# Nanobody design against phosphoribosyl-ATP pyrophosphatase

The target is a bacterial phosphoribosyl-ATP pyrophosphatase.

Target sequence: MTEPLDPLMRLMQTLAERAETRPSGSYTTKLMEGGAAKIGQKVREEAEELIEAALETGDTGRAHFVYEAADLVYHTLVLLAWKGVDLTEVAAELARREGTSGLVEKASRKTNHNSSEK

Starting nanobody, numbered sequentially along its chain: QVQLVESGGGSVQAGGSLRLSCAASGYTDGLYVMGWFRQAPGKEREGVAALVTSDGSTYYADSVKGRFTVSLDNAKNTVYLQMNSLKPEDTALYYCAAFDIGPHKFLDPEYYDYWGQGTQVTVSA

The predicted pose of the binder on its target:
């Protein structure tokens, strides 16, 4: 697992393409045509499922939590694609905060330097 | 462009077995999840079984667990549904479906992009 963020970037690229091409009958097209209201409904639903999964224990609970987290991320990226916002813009905002937050800066110095982790 | 073609449907007596096949073609980047769905007259289409092509993970509806097995032959780009101990309640039009990207909701037809035309399974009492 040398590049753990590659799946997110590939997903974002696919969703941006789907926002443009709107393939007939696809789930992403249904979401895009419903806009922020429809996509937002799914974001809220997945967030609630993630919170519920956080209370589960054991290997099964951990696996459930992970896929609910991935489903929330998925729908968040659909909303970004619908809005025309690239994931790199979100990453840039988080990087900007690293320069202005003592808590984030302190955590980064303690564990490793974020700029080369990838 | 993506085409899914089912085969193997038919009529059997209760307790019998059938094996459905779904040949996939026309995709460029691969299909990540392949699933089987069914729809009885007057009912909603429901998930039966699904398989993640990259690692072979399988998922089953409670009503078929222990009786049905989904499998994949990568060399032939074909997914199978082995149906054992068939019941009259299994009578339905069975669909192969797939998607290449989407959430971890493998038995919900809403999330599938590509669909076959279906193959009929009839189980006599």
């Amino acid at each position: 697992m040398t590049e753990p963020l590659d799946p997110l970037m590939r997903l974002m690229q696919t969703l941006a393409e789907r926002a443009e091409t709107r393939p007939s009958g696809s789930y992403t097209t249904k979401l895009m045509e419903g806009g922020a209201a429809k996509i937002g409904q799914k974001v809220r639903e997945e967030a609630e499922e993630l919170i519920e999964a956080a209370l589960e224990t054991g290997d099964t609970g951990r696996a459930h939590f992970v896929y609910e987290a991935a489903d929330l991320v998925y729908h968040t990226l659909v909303l970004l694609a619908w809005k025309g916002v690239d994931l790199t813009e979100v990453a840039a905002e988080l990087a900007r905060r690293e320069g202005t937050s003592g808590l984030v800066e302190k955590a980064s110095r303690k564990t490793n330097h974020n700029s080369s982790e990838k | 462009q993506v085409q899914l073609v089912e085969s193997g449907g038919g009529s059997v007596q209760a307790g019998g077995s059938l094996r459905l096949s779904c040949a996939a073609s026309g995709y460029t980047d691969g299909l990540y999840v392949m699933g089987w769905f069914r729809q009885a007259p007057g009912k909603e289409r429901e998930g039966v079984a699904a398989l993640v092509t990259s690692d072979g993970s399988t998922y089953y509806a409670d009503s078929v667990k222990g009786r049905f097995t989904v499998s994949l032959d990568n060399a032939k780009n074909t997914v199978y549904l082995q149906m054992n101990s068939l019941k009259p309640e299994d009578t339905a039009l069975y669909y192969c479906a797939a998607f290449d990207i989407g959430p971890h909701k493998f038995l919900d037809p809403e999330y599938y992009d590509y669909w076959g035309q279906g193959t009929q399974v009839t189980v006599s009492a």

All structures and all gains or losses in binding described here come from computation, and none has been checked by experiment.

## CDR3 and the target surface around R18 and Y27

The first variant makes the swaps P103E, E110Y and Y111D in the binder's CDR3 loop. P103 rests against target D71, Y74 and H75, while E110 and Y111 both touch target Y27 and bond with K42. The variant is predicted to bind more weakly, so the starting sequence remains the working design. It has no reliable pose, but placing an acid near target D71 and disturbing both partners of K42 are plausible costs.

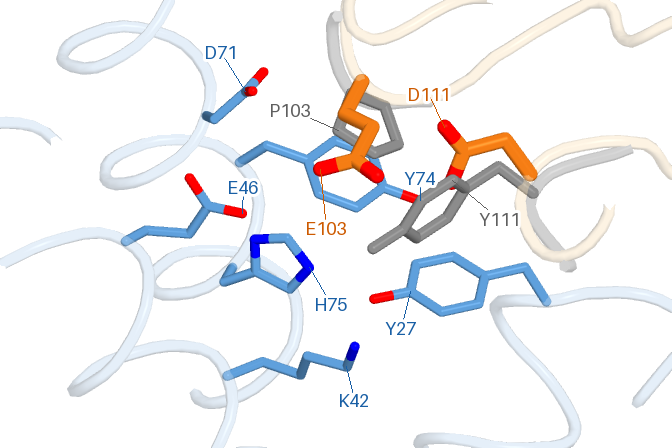
P103E and Y111D, overlaid on the earlier pose, with old side chains gray, new ones orange, and target Y27, K42, E46, D71, Y74 and H75 blue. Each close-up shows one of several predicted models, with close polar atoms joined by dashes; only those that persist from model to model count as bonds in the text.

D100Y and Y114M change two CDR3 residues near target R18, which forms a salt bridge with D100 and only grazes Y114. The predicted effect is negative. The new contacts are uncertain, though a neutral tyrosine cannot replace the aspartate's charge pairing.

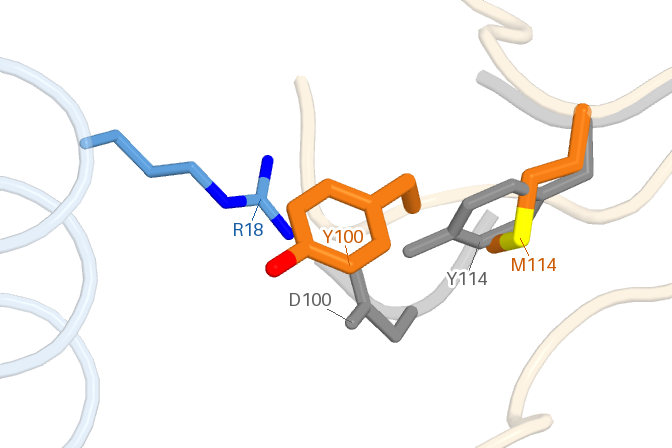
D100Y and Y114M, overlaid on the earlier pose beside target R18.

Next come D108E and D113G, also in CDR3. D108 has no lasting contact, whereas D113 pairs with target R18, lies against S26 and hydrogen-bonds to the Y27 backbone. This variant comes out ahead in the prediction and becomes the working design.

E108 remains uninvolved, and G113 merely brushes target G25. However, binder D100 now touches and hydrogen-bonds to target S26, and binder E110 trades its packing on target Y27 for a backbone hydrogen bond to K30. The aspartates at 100 and 113 may have been competing for one polar patch, although the two swaps are not tested separately.

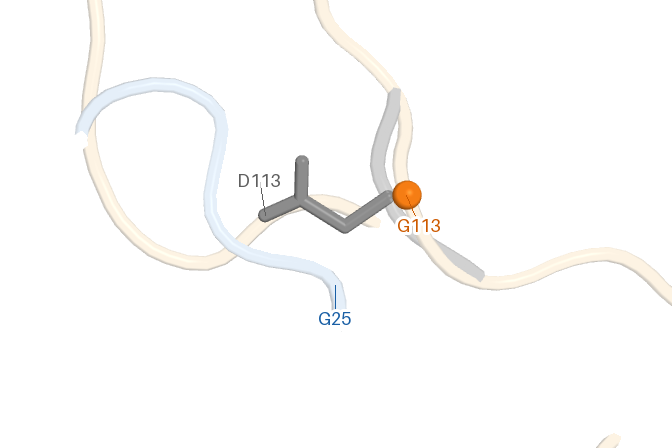
D113G near target G25, with the old binder overlaid on the new pose.

V52I alters a CDR2 residue with no regular target partner, and I101F enlarges a CDR3 residue that sits against target L11. The pair is predicted to bind more weakly and is dropped. I52 still has no partner, while F101 reaches both L11 and Y74 of the target. That added packing does not explain the result.

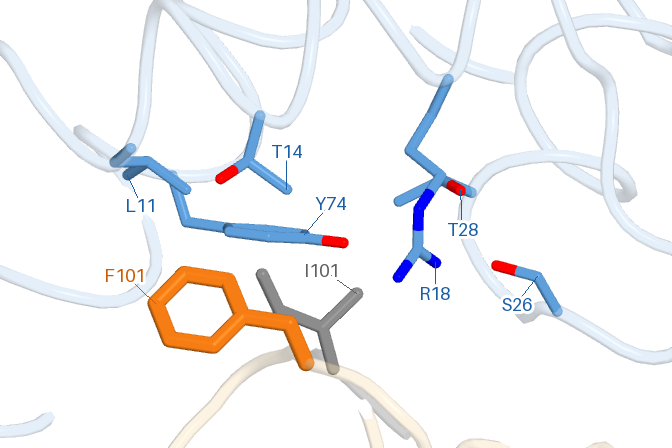
I101F among target L11, T14, R18, S26, T28 and Y74.

V33A in CDR1 and F99R in CDR3 replace residues that make no consistent contact with the target. The predicted effect is positive, and both swaps join the working design. Neither new residue engages the target, but binder D100 gains a hydrogen bond to the target Y27 backbone, and binder Y114 settles against target S24. This suggests an indirect effect on how CDR3 sits.

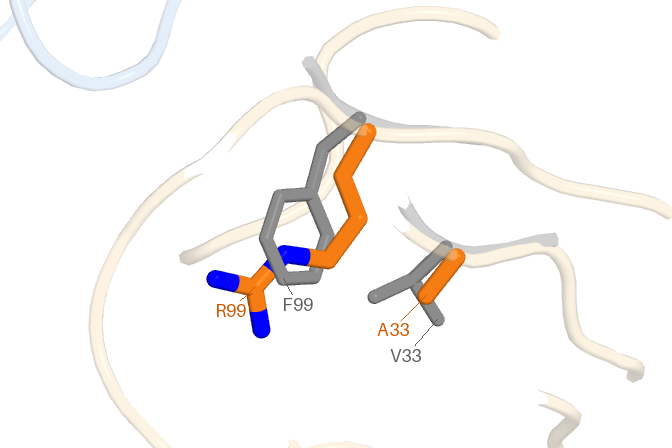
V33A and F99R, with no target residue near enough to draw.

D100M and G102A follow. D100 bonds with target R18, S26 and the Y27 backbone, and G102 skims target Y74. The variant comes out far behind in the prediction and cannot be placed reliably. Methionine lacks the carboxylate that suits this polar patch, a likely cost, though the alanine may contribute.

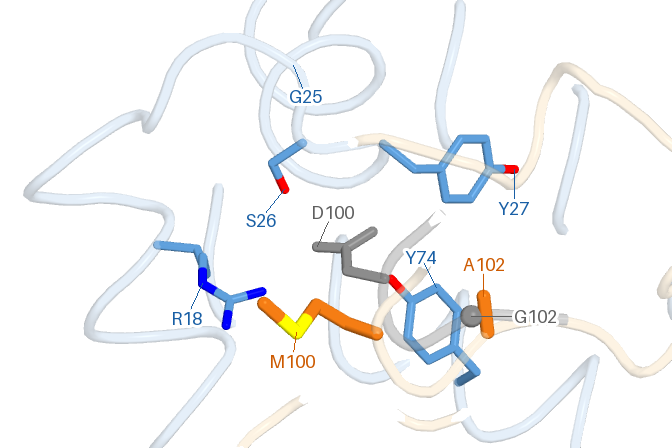
D100M and G102A with target R18, G25, S26, Y27 and Y74.

R99F, E108D and G113D restore three starting residues. R99 and E108 have no stable contacts, and G113 lightly touches target G25. Predicted binding is much weaker, with no dependable pose. Only V33A still distinguishes this variant from the start, so that swap alone appears insufficient to sustain the earlier gains.

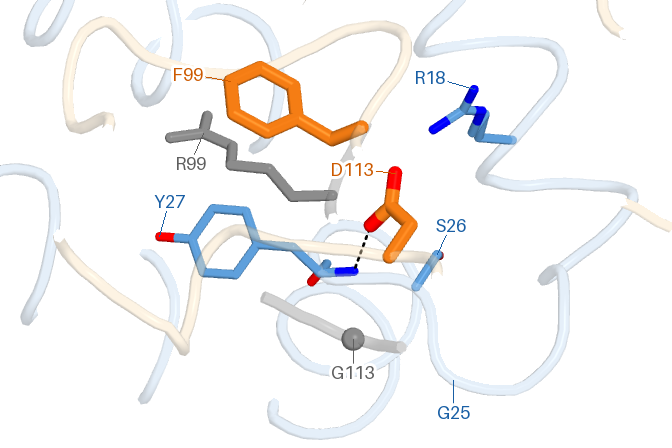
G113D and R99F with target R18, G25, S26 and Y27.

## The middle of CDR3 and the target helices

H104I is paired with Y111M. H104 lies against target Y67 and makes a backbone hydrogen bond to D71, while Y111 leans on target Y27 and hydrogen-bonds to K42. The predicted effect is strongly negative. There is no trustworthy pose to inspect, but both swaps exchange a polar aromatic side chain for a nonpolar one, which could spoil the fit against the target's tyrosines.

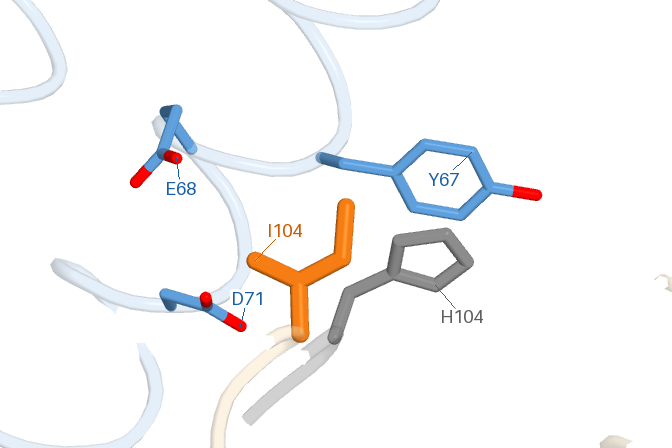
H104I beside target Y67, E68 and D71.

I101Y and G102E change neighbours with only glancing contacts: I101 with target L11, R18 and Y74, and G102 with Y74. This variant is predicted to bind much more weakly. Its placement is unresolved, but a glutamate near target D71 might be repelled, and the tyrosine hydroxyl may be poorly suited to the surroundings of L11.

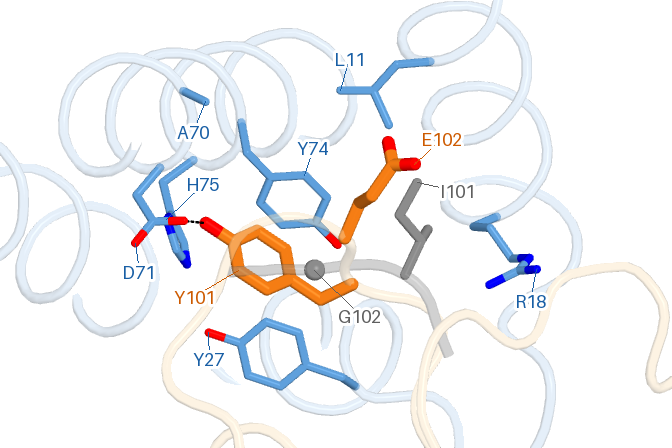
I101Y and G102E with target L11, R18, Y27, A70, D71, Y74 and H75.

Another variant combines D29S, I101L and G113D. D29 in CDR1 has no regular partner, I101 grazes target L11, R18 and Y74, and G113 brushes target G25. In the prediction it falls far behind.

S29 stays uninvolved, and L101 only skims target L11 and Y74. D113 recovers its contacts with target R18, S26 and Y27, while binder D100 loses its hold on S26 and Y27. This supports the idea that the aspartates compete, without ruling out a cost from the other swaps.

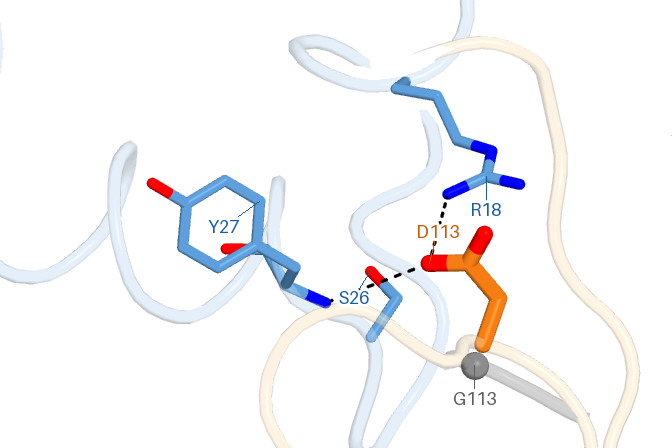
G113D with target R18, S26 and Y27, the old binder overlaid on the new pose.

## The S24–Y27 stretch and target K42

D100W and G102S replace the aspartate held by target R18, S26 and Y27 and the glycine that skims Y74. Binding is predicted to be much weaker, and no clear pose emerges. As with tyrosine and methionine at 100, the missing charge is a likely cause, perhaps worsened by tryptophan's bulk.

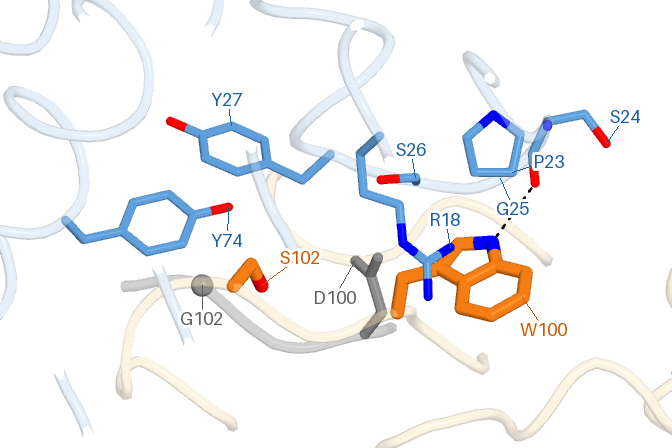
D100W and G102S with target R18, P23, S24, G25, S26 and Y27.

E110M, Y111D and Y114F alter the far end of CDR3. E110 has a salt bridge to target K42 and a backbone hydrogen bond to K30, and Y111 contacts target Y27 and K42. Y114 lies over target S24 and G25, hydrogen-bonding to the S24 backbone. The predicted effect is large and negative. Without a reliable pose, the charge at 110, the ring at 111 and the hydroxyl at 114 all remain possible missing pieces.

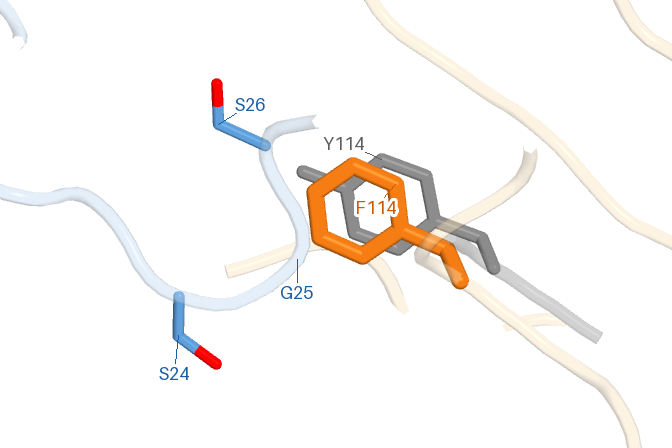
Y114F beside target S24, G25 and S26.

E110M with Y111L again replaces both partners of target K42, including the ring that rests on Y27. The variant comes out behind in the prediction. Both new side chains meet target Y27, and M110 keeps the backbone bond to K30, but neither bonds with K42. Binder Y114 also loses its contacts with target S24. Nonpolar packing seems unable to make up for the lost polar bonds.

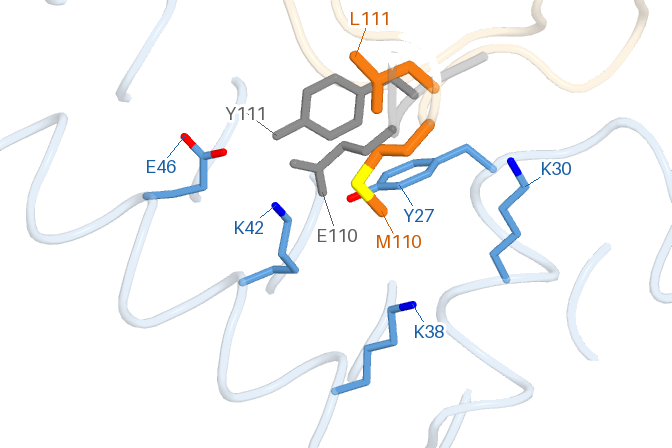
E110M and Y111L with target Y27, K30, K38, K42 and E46.

## Around target L11, R18 and Y74

D100E lengthens the acid that bonds with target R18, S26 and Y27, and I101V shortens the residue that grazes L11, R18 and Y74. The pair is predicted to bind more weakly. E100 keeps the R18 salt bridge but loses S26 and Y27, while V101 just brushes R18 and Y74. Elsewhere, binder Y112 gains a backbone hydrogen bond to target K30, and Y114 stops packing against target S24. Side-chain length at 100 probably matters alongside charge.

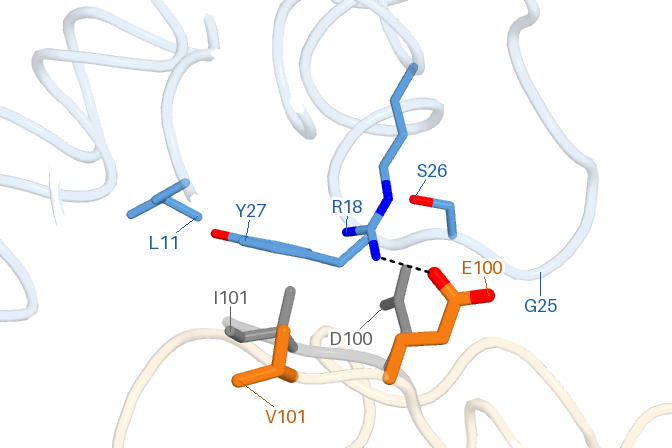
D100E and I101V with target L11, R18, G25, S26 and Y27.

V52I and I101F are now combined with G102P. V52 has no lasting contact, I101 lightly touches target L11, R18 and Y74, and G102 skims Y74. This variant is predicted to bind more tightly and becomes the working design.

I52 remains uninvolved. F101 rests on target L11 and makes a backbone hydrogen bond to R18, while P102 sits against target Y74. Binder Y111 gains a hydrogen bond to target E46 and Y112 a backbone bond to K30, though binder P103 leaves target H75. Proline may shape the loop to accommodate phenylalanine. However, the earlier variant with V52I and I101F also lacked A33 and R99, so proline cannot take sole credit.

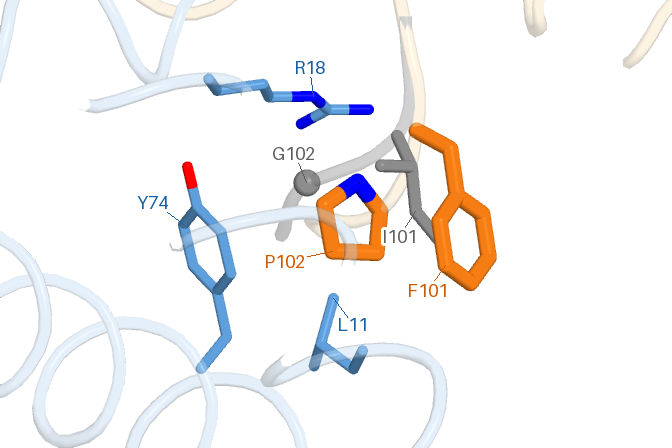
I101F and G102P with target L11, R18 and Y74.

## The whole interface

The best design carries V33A, V52I, F99R, I101F, G102P, D108E and D113G. It comes out far ahead of the start in the prediction, with moderate confidence in its modelled interface.

Final sequence: QVQLVESGGGSVQAGGSLRLSCAASGYTDGLYAMGWFRQAPGKEREGVAALITSDGSTYYADSVKGRFTVSLDNAKNTVYLQMNSLKPEDTALYYCAARDFPPHKFLEPEYYGYWGQGTQVTVSA

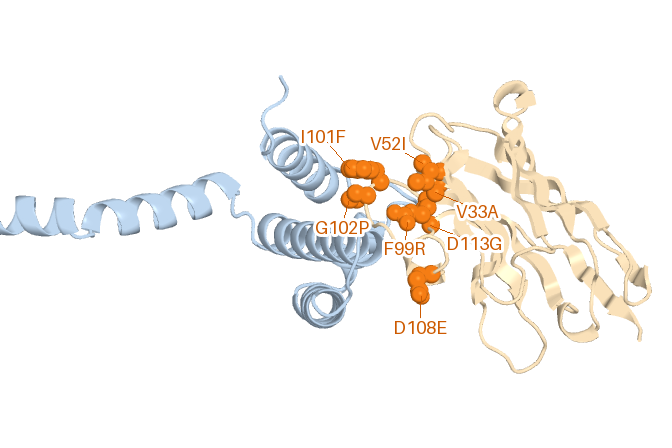
The final complex, with the target pale blue, the binder pale orange and side chains that differ from the start as orange spheres.

The predictions favor an interface carried by CDR3. At binder position 100 they prefer aspartate, whose short acidic side chain reaches target R18, S26 and Y27 together, with glycine at 113 apparently leaving it room. They favor the nonpolar rings of F101 and P102 in combination against target L11 and Y74. Target K42 is best served by an acid at 110 and a tyrosine at 111, even though binder E110 lies close to the like charge of target E45.

The favored design also keeps P103 against target Y27 and Y74, H104 against Y67, and Y114 beside S24 and G25, although these were only changed alongside other residues. Binder K105 supplies a positive charge to target E46, E49, E68 and D71; it looks central but was never swapped. A33 and R99, gained together, show that positions without direct contacts can also matter.

The predictions argue against a neutral or longer side chain at 100, a second aspartate at 113, and nonpolar replacements for the partners of K42. More tentatively, they disfavor acids at 102 or 103, near target D71, and at 111.